Researcher: The target is a glycosyltransferase family 4 protein from the Microgenomates group.

Target sequence: MKVAIVHDYIKEYGGAERVLEALHEIWPEAPVFTTVYYPQFLGPHRERFANWDIRTSFLQKVPFGYKLISPFRILTPFIFEQFDFSSFDTVIVSQTGAYFPNMIRVGKDTTHFWAKSGCVYC

Starting minibinder: QDLLKFGLYILDDDGYKLYLEFYLDKDNPNVIFVRDVEYEPEPVKYSRKEGLKIAKEMVEEILSQ

Folding the sequences together gives this model.
């Protein structure tokens, strides 16, 4: 079973990242798709992610992009639609649902992906 | 003392279905609680390693249906 994990962004270590960490322990070979990854902001928690396969969006290349996460939040569904998940059997979505009104979308045509790939909310 | 509650949902042709609940103890990272929603009225306490193994097996069984 090929698993991909999706998470909003990795720039802090809180409750949502504790869930993400648990999911990655279940599927240690799963790549983690996220908007941005800033290990320099994680302080003592940096090493928790050091050996992960983390794949980031175009926002990672934006200078000072950590300051732009809030204004780009409305684009989050479209950003995740740019990733190609077709090679995975299951996509596990790990998000901070209580703090984000937007849902992470794992495909452009969600109706067609449901039958082949699991989409899991946390 | 404080638990982070999360549900694991699978989307299929019938919509979103809740299959597993798990709870992380913020103060004790070596403990995890897992609940198979269909068969268990309350979560069961496990060591982290054992609970994550059980959660993986449950997810894989569900997806193999």
């Amino acid at each position: 079973m090929k698993v991909a994990i999706v998470h909003d962004y990795i720039k802090e270590y809180g409750g949502a990242e504790r869930v993400l960490e648990a999911l990655h322990e279940i599927w240690p070979e799963a790549p983690v798709f996220t908007t941005v990854y800033y290990p320099q902001f994680l302080g003592p928690h940096r090493e928790r992610f050091a050996n992960w396969d983390i794949r980031t969006s175009f926002l990672q290349k934006v200078p000072f992009g950590y300051k732009l996460i809030s204004p780009f939040r409305i684009l989050t569904p479209f950003i995740f639609e740019q990733f190609d998940f077709s090679s995975f059997d299951t996509v596990i979505v790990s998000q901070t649902g209580a703090y984000f009104p937007n849902m992470i979308r794992v495909g452009k045509d969600t109706t067609h992906f449901w039958a082949k790939s699991g989409c899991v909310y946390c | 003392q404080d638990l982070l509650k999360f549900g694991l949902y699978i989307l299929d042709d019938d919509g979103y279905k809740l299959y597993l609940e798990f709870y992380l103890d913020k103060d004790n990272p070596n403990v995890i609680f897992v609940r198979d929603v269909e068969y268990e009225p309350e979560p069961v306490k496990y060591s982290r390693k054992e609970g994550l193994k059980i959660a993986k097996e449950m997810v894989e069984e569900i997806l193999s249906q």

Modeller: All structures and effects here are computed, not measured, and come from comparing predicted interfaces.

Researcher: Is E60->S, in the binder's helix, worth pursuing?

Modeller: Not for binding, which is predicted to be unchanged. Glutamate rests against target M1, while the shorter serine only grazes it, so that contact seems dispensable.

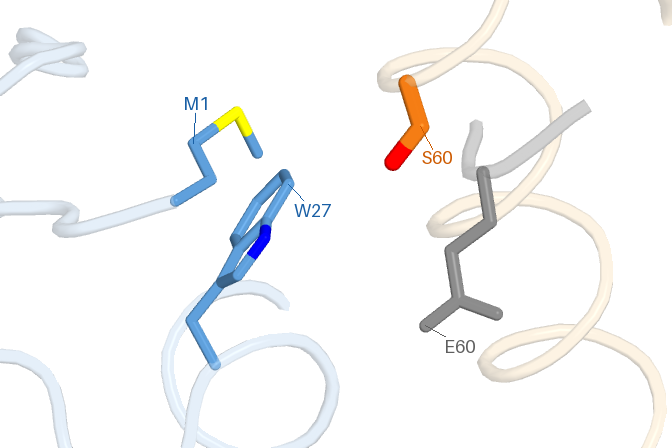
E60->S near target M1 and W27, with the old side chain gray, the new one orange and target residues blue. The close-ups each come from a single predicted structure, whose polar contacts are dashed; only those that persist from model to model count as bonds in the text.

Researcher: Does K56->I, in the same helix, weaken or strengthen binding?

Modeller: It weakens predicted binding greatly. Both residues touch target I26, and although some contacts form elsewhere, binder L24 loses target R18. A long, flexible side chain may fit here better than a branched one.

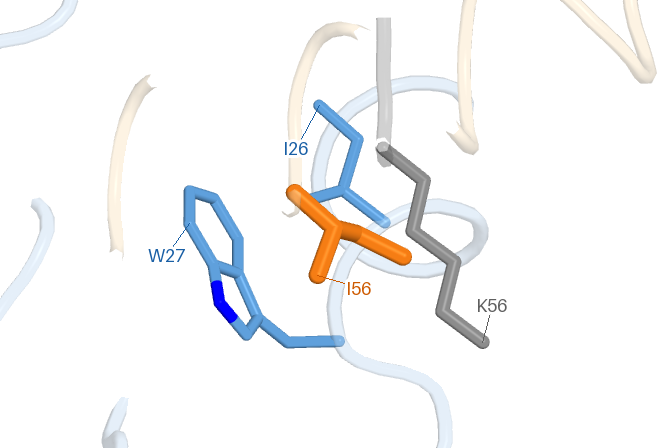
K56->I beside target I26 and W27.

Researcher: Should L4->A/L11->V, in the first strand, count as a gain-of-binding mutant?

Modeller: No, it loses predicted binding. Binder L4 lies against target G15 and R18, and binder L11 brushes target W114. Neither smaller replacement keeps a steady contact, and the binder docks differently.

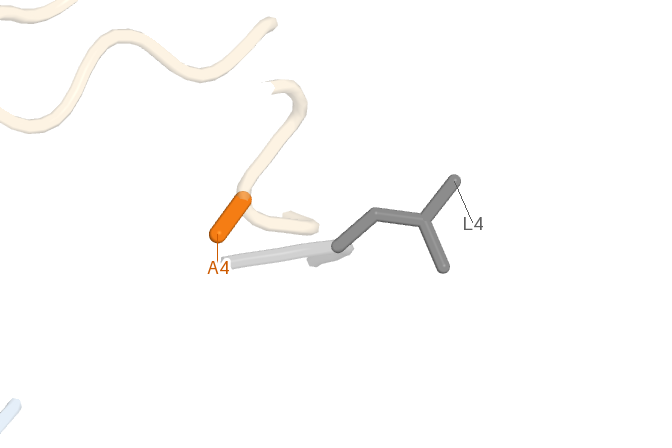
L4->A, with the old binder laid onto the new pose.

Researcher: With L4->T/Y9->F, does the binder hold on any differently?

Modeller: Not really, in the model. Threonine keeps target G15 but loses R18, which binder K26 now touches. Phenylalanine meets target W114, where tyrosine has no steady contact. These changes may offset each other.

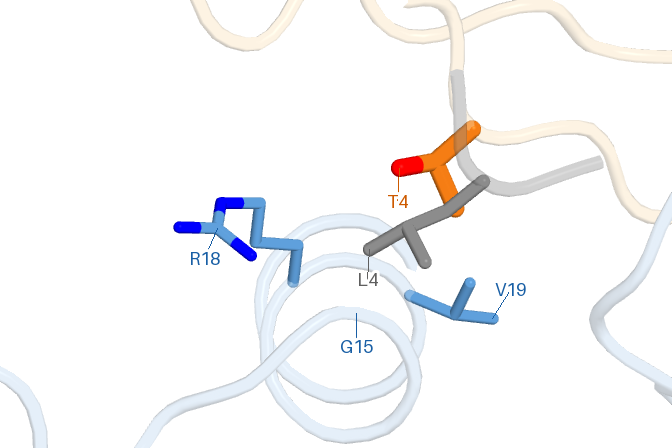
L4->T beside target G15, R18 and V19.

Researcher: Gain, loss or no change from G7->E, in the first strand?

Modeller: A predicted gain, making this the best design so far. Glycine has no steady contact, whereas E7 forms a backbone hydrogen bond with target K116, and binder F6 reaches target S117. Glycine makes that bond in some earlier mutants too, so replacing it probably steadies a pairing between strands.

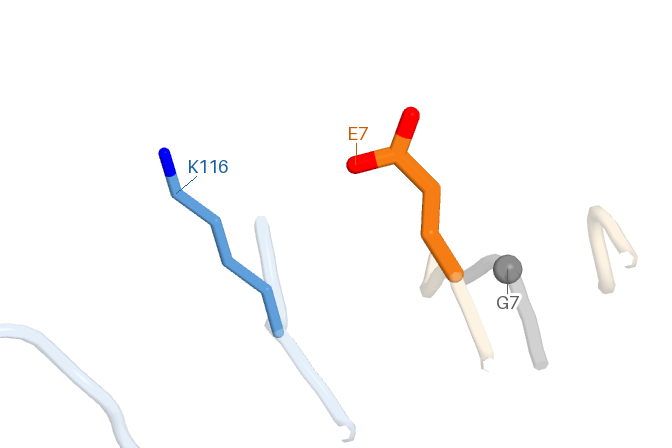
G7->E beside target K116.

Researcher: Is the Y9->E mutant a stronger binder?

Modeller: No, it is predicted to be far weaker. With E7 present, binder Y9 lies against target W114 and bonds to its backbone. Glutamate does neither, and the binder shifts, losing contacts with target A115 and T111. An aromatic ring likely suits tryptophan better than a charge does.

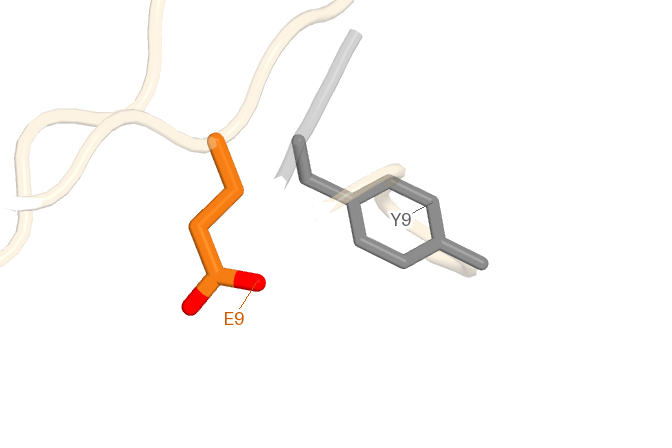
Y9->E, with the old binder laid onto the new pose.

Researcher: Is I10->H/L63->A, spanning strand and helix, worth pursuing?

Modeller: Yes, it is predicted to bind better and becomes the best design so far. Histidine keeps isoleucine's contact with target F113. Alanine gives up target M1, T90 and F113, retaining T111. Binder L11 gains a backbone bond with target H112, and binder Y16 reaches target W114. Longer strand pairing may explain the gain, but neither mutation can be credited alone.

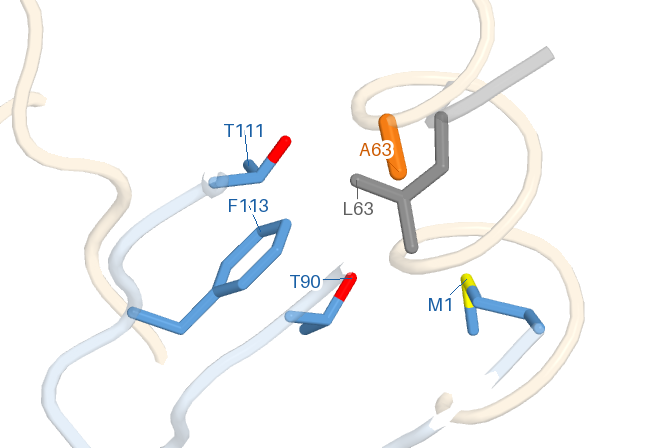
L63->A near target M1, T90, T111 and F113.

Researcher: Does F6->L weaken or strengthen binding?

Modeller: The prediction is that it weakens it. Leucine keeps phenylalanine's contact with target V19 and adds A115, but binder L4 loses V19. Its branched shape may disturb the neighbouring packing.

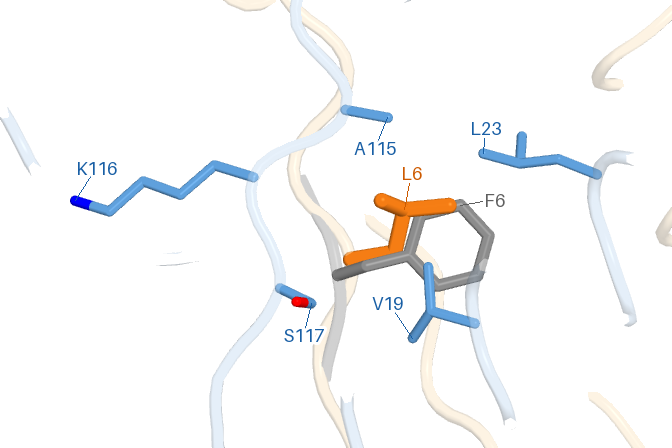
F6->L near target V19 and A115.

Researcher: Would F6->M count as a gain of binding?

Modeller: No, it is predicted to be neutral. Methionine also touches target V19 and A115, without costing binder L4 its contact. Its flexibility may let it adapt where leucine cannot.

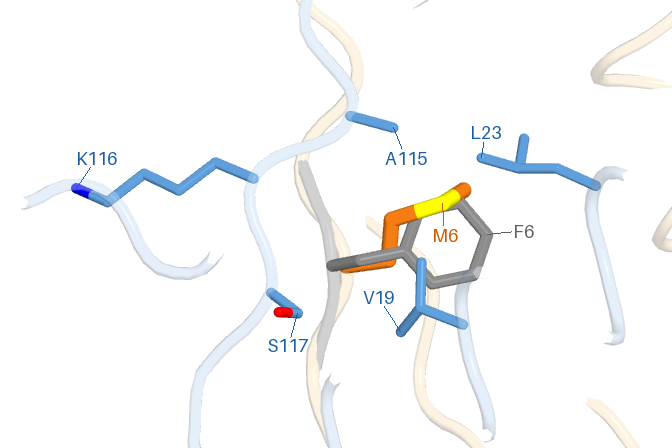
F6->M near target V19 and A115.

Researcher: If we swap in H10->Y/I62->V, does the hold change?

Modeller: Yes, the modelled hold loosens. Both positions touch target F113 before and after, but binder L11 stops packing against target H112. Enlarging one side chain while shrinking the other may spoil the fit around F113.

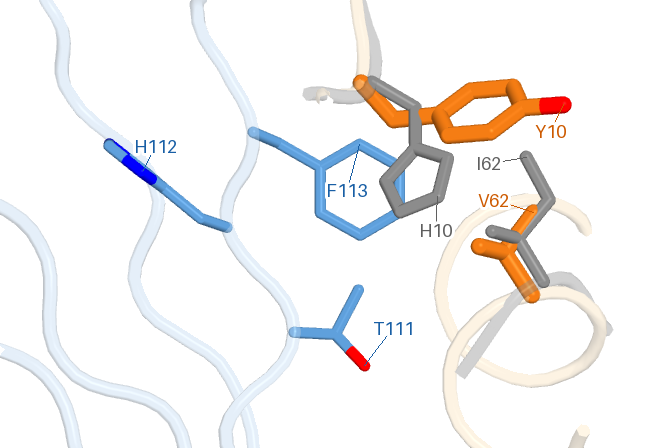
H10->Y/I62->V near target T111, H112 and F113.

Researcher: Gain, loss or no change from R48->L, in the helix?

Modeller: A predicted loss. Arginine forms a salt bridge with target E25, while leucine only skims E25 and R18, and binder Y9 loses target K116. The missing charge pair is the likely cause.

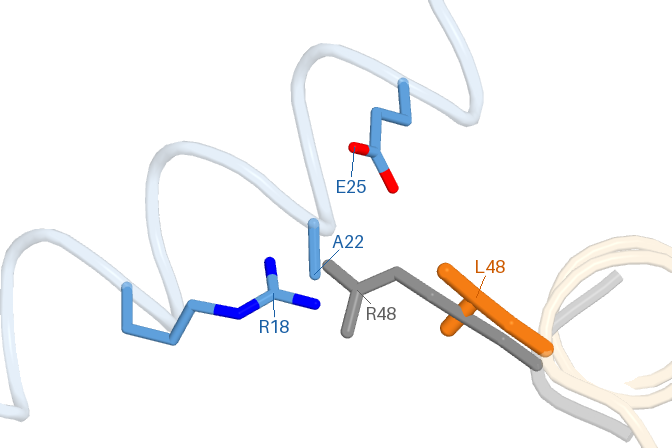
R48->L near target R18, A22 and E25.

Researcher: Is the K56->R mutant a stronger binder?

Modeller: No, it is expected to bind about as well. Arginine lies against target I26 and W27, as lysine now does. Both offer a long chain with a charged tip, which isoleucine lacks.

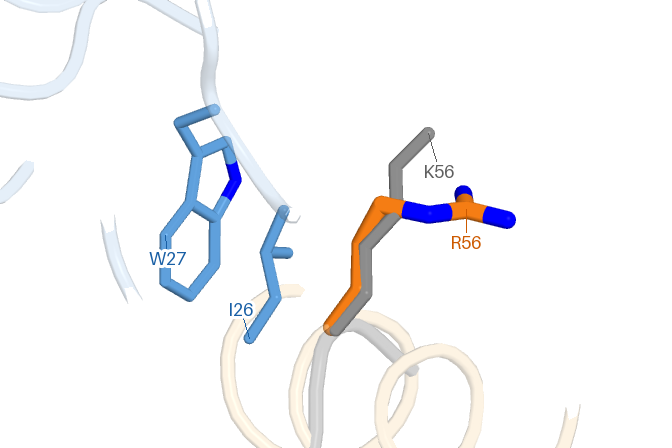
K56->R beside target I26 and W27.

Researcher: Is K5->G/Y9->V worth pursuing?

Modeller: No, predicted binding is worse. The backbone bonds to target G118 and W114 survive, but position 5 stops packing against target V120, and position 9 against W114 and K116. Binder L3 also loses its backbone bond to V120. The strand appears to need its side chains too.

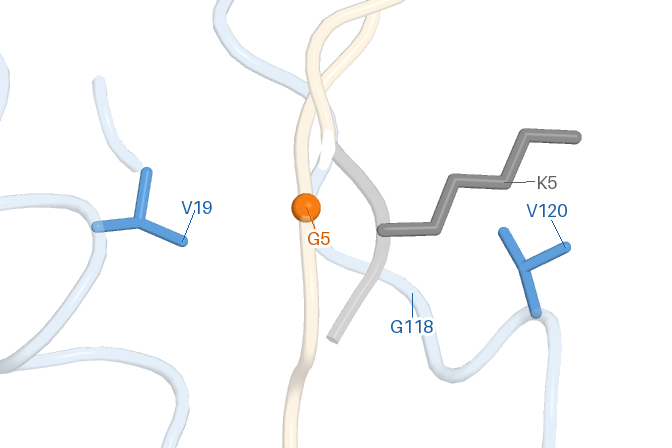
K5->G near target V19, G118 and V120.

Researcher: Does L3->F/V59->W weaken or strengthen binding?

Modeller: It sharply weakens computed binding. F3 keeps the backbone bond to target V120 and adds contact with C122. W59 retains valine's contacts with target W27 and F113 and reaches L23. The added contacts don't explain the drop, though tryptophan may crowd this hydrophobic site.

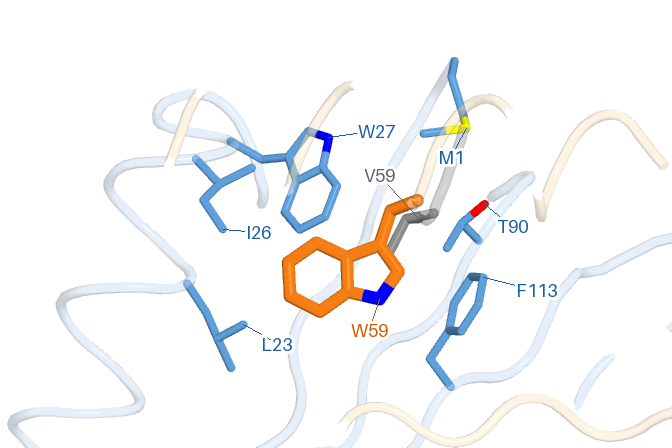
V59->W among target L23, W27 and F113.

Researcher: Should E7->A/L8->F count as a gain-of-binding mutant?

Modeller: No, it loses binding in the model. Alanine preserves the backbone bond to target K116, but position 8 trades target F113 for L23, and binder L11 loses packing against target H112. The larger ring may fit poorly, though the two effects aren't separated.

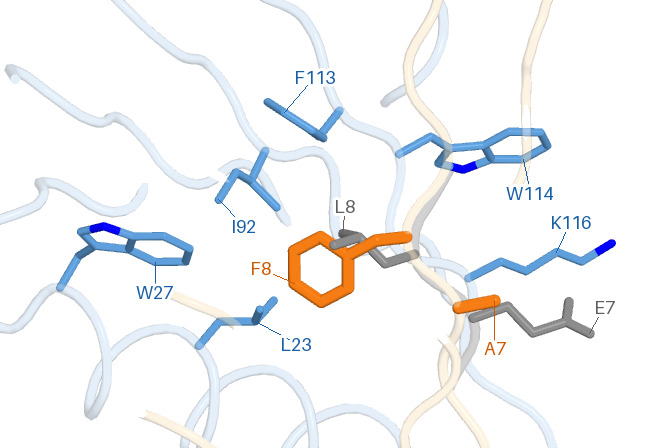
E7->A/L8->F near target L23, F113 and K116.

Researcher: With A55->S in the helix, does the binder hold on differently?

Modeller: Yes, it is predicted to lose much of its hold and adopt another pose. Both residues only graze target I26, so contacts say little. Serine's polarity or weaker helix preference may unsettle the binder.

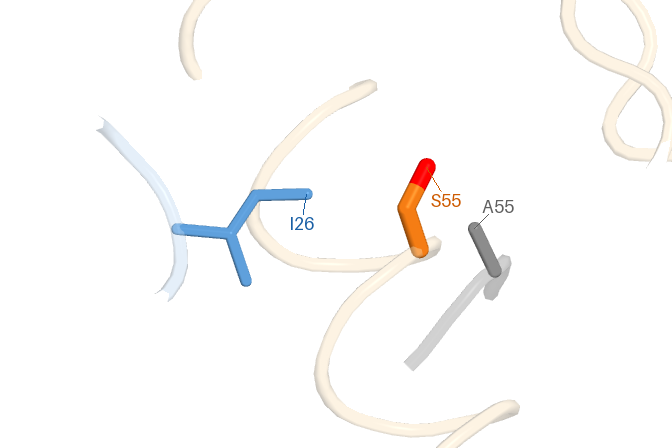
A55->S beside target I26.

Researcher: Gain, loss or no change from L3->F/L11->V?

Modeller: A predicted gain, and this becomes the best design so far. V11 keeps leucine's packing and backbone bond with target H112 and adds P101 and F113. F3 loses the backbone bond to target V120, and binder Y23 loses V120 too. Valine's preference for strands may help, but neither mutation is isolated. Both appear in earlier weaker mutants, so context seems to matter.

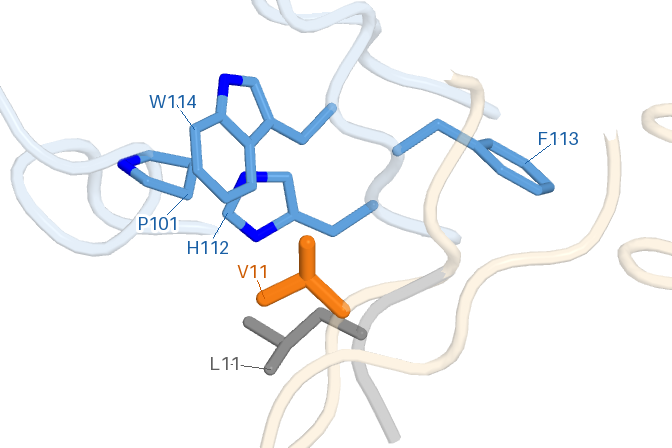
L11->V among target P101, H112, F113 and W114.

Researcher: Is the E7->Q mutant a stronger binder?

Modeller: No, predicted binding is about the same. Glutamine keeps the backbone bond to target K116, suggesting that the negative charge is unnecessary.

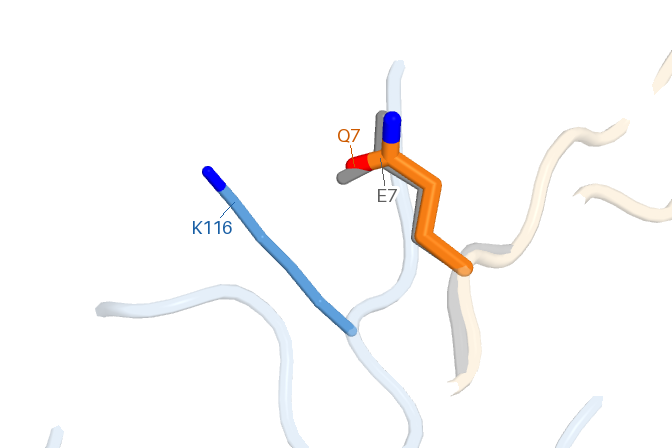
E7->Q beside target K116.

Researcher: Is Y16->P, in the second strand, worth pursuing?

Modeller: Yes, it is predicted to bind better, so it is kept. Tyrosine touches target P101 and W114, and proline only W114. That doesn't explain the gain, though proline may stiffen the binder locally.

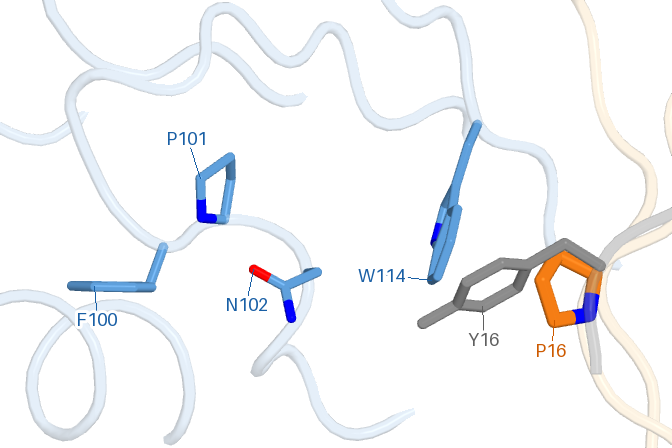
Y16->P near target P101 and W114.

Researcher: Which design is best overall?

Modeller: That last one, carrying L3->F/G7->E/I10->H/L11->V/Y16->P/L63->A. It is predicted to bind far better than the starting design, with a confidently modelled interface.

Final sequence: QDFLKFELYHVDDDGPKLYLEFYLDKDNPNVIFVRDVEYEPEPVKYSRKEGLKIAKEMVEEIASQ

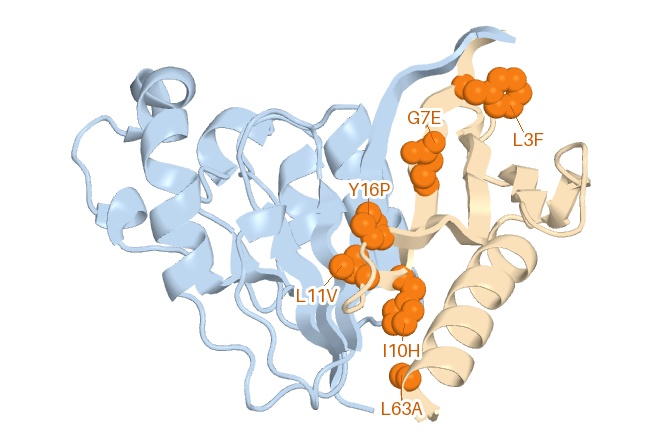
The final complex, with the target pale blue, the binder pale orange and changed side chains as orange spheres.

Researcher: What does this target want from a binder?

Modeller: The predictions favor a strand paired along target H112 to C122, with backbone bonds from binder positions 1, 3, 5, 7, 9 and 11. They favor glutamate or glutamine at 7, an aromatic at 9 against target W114, and phenylalanine or methionine at 6 against target V19. Binder L4 covers target G15, R18 and V19, while binder L8, H10, V11, V59 and I62 surround target F113. Proline is preferred to tyrosine at 16.

On the binder's helix, they favor arginine at 48 for target E25, alanine at 55, and lysine or arginine at 56 against target I26 and W27. They argue against glycine at 7, glutamate at 9, leucine at 6 or 48, serine at 55 and isoleucine at 56. Extra bulk at 8, 10 or 59 and trimming 4 or 5 to alanine or glycine also look risky, though that evidence comes only from paired mutations.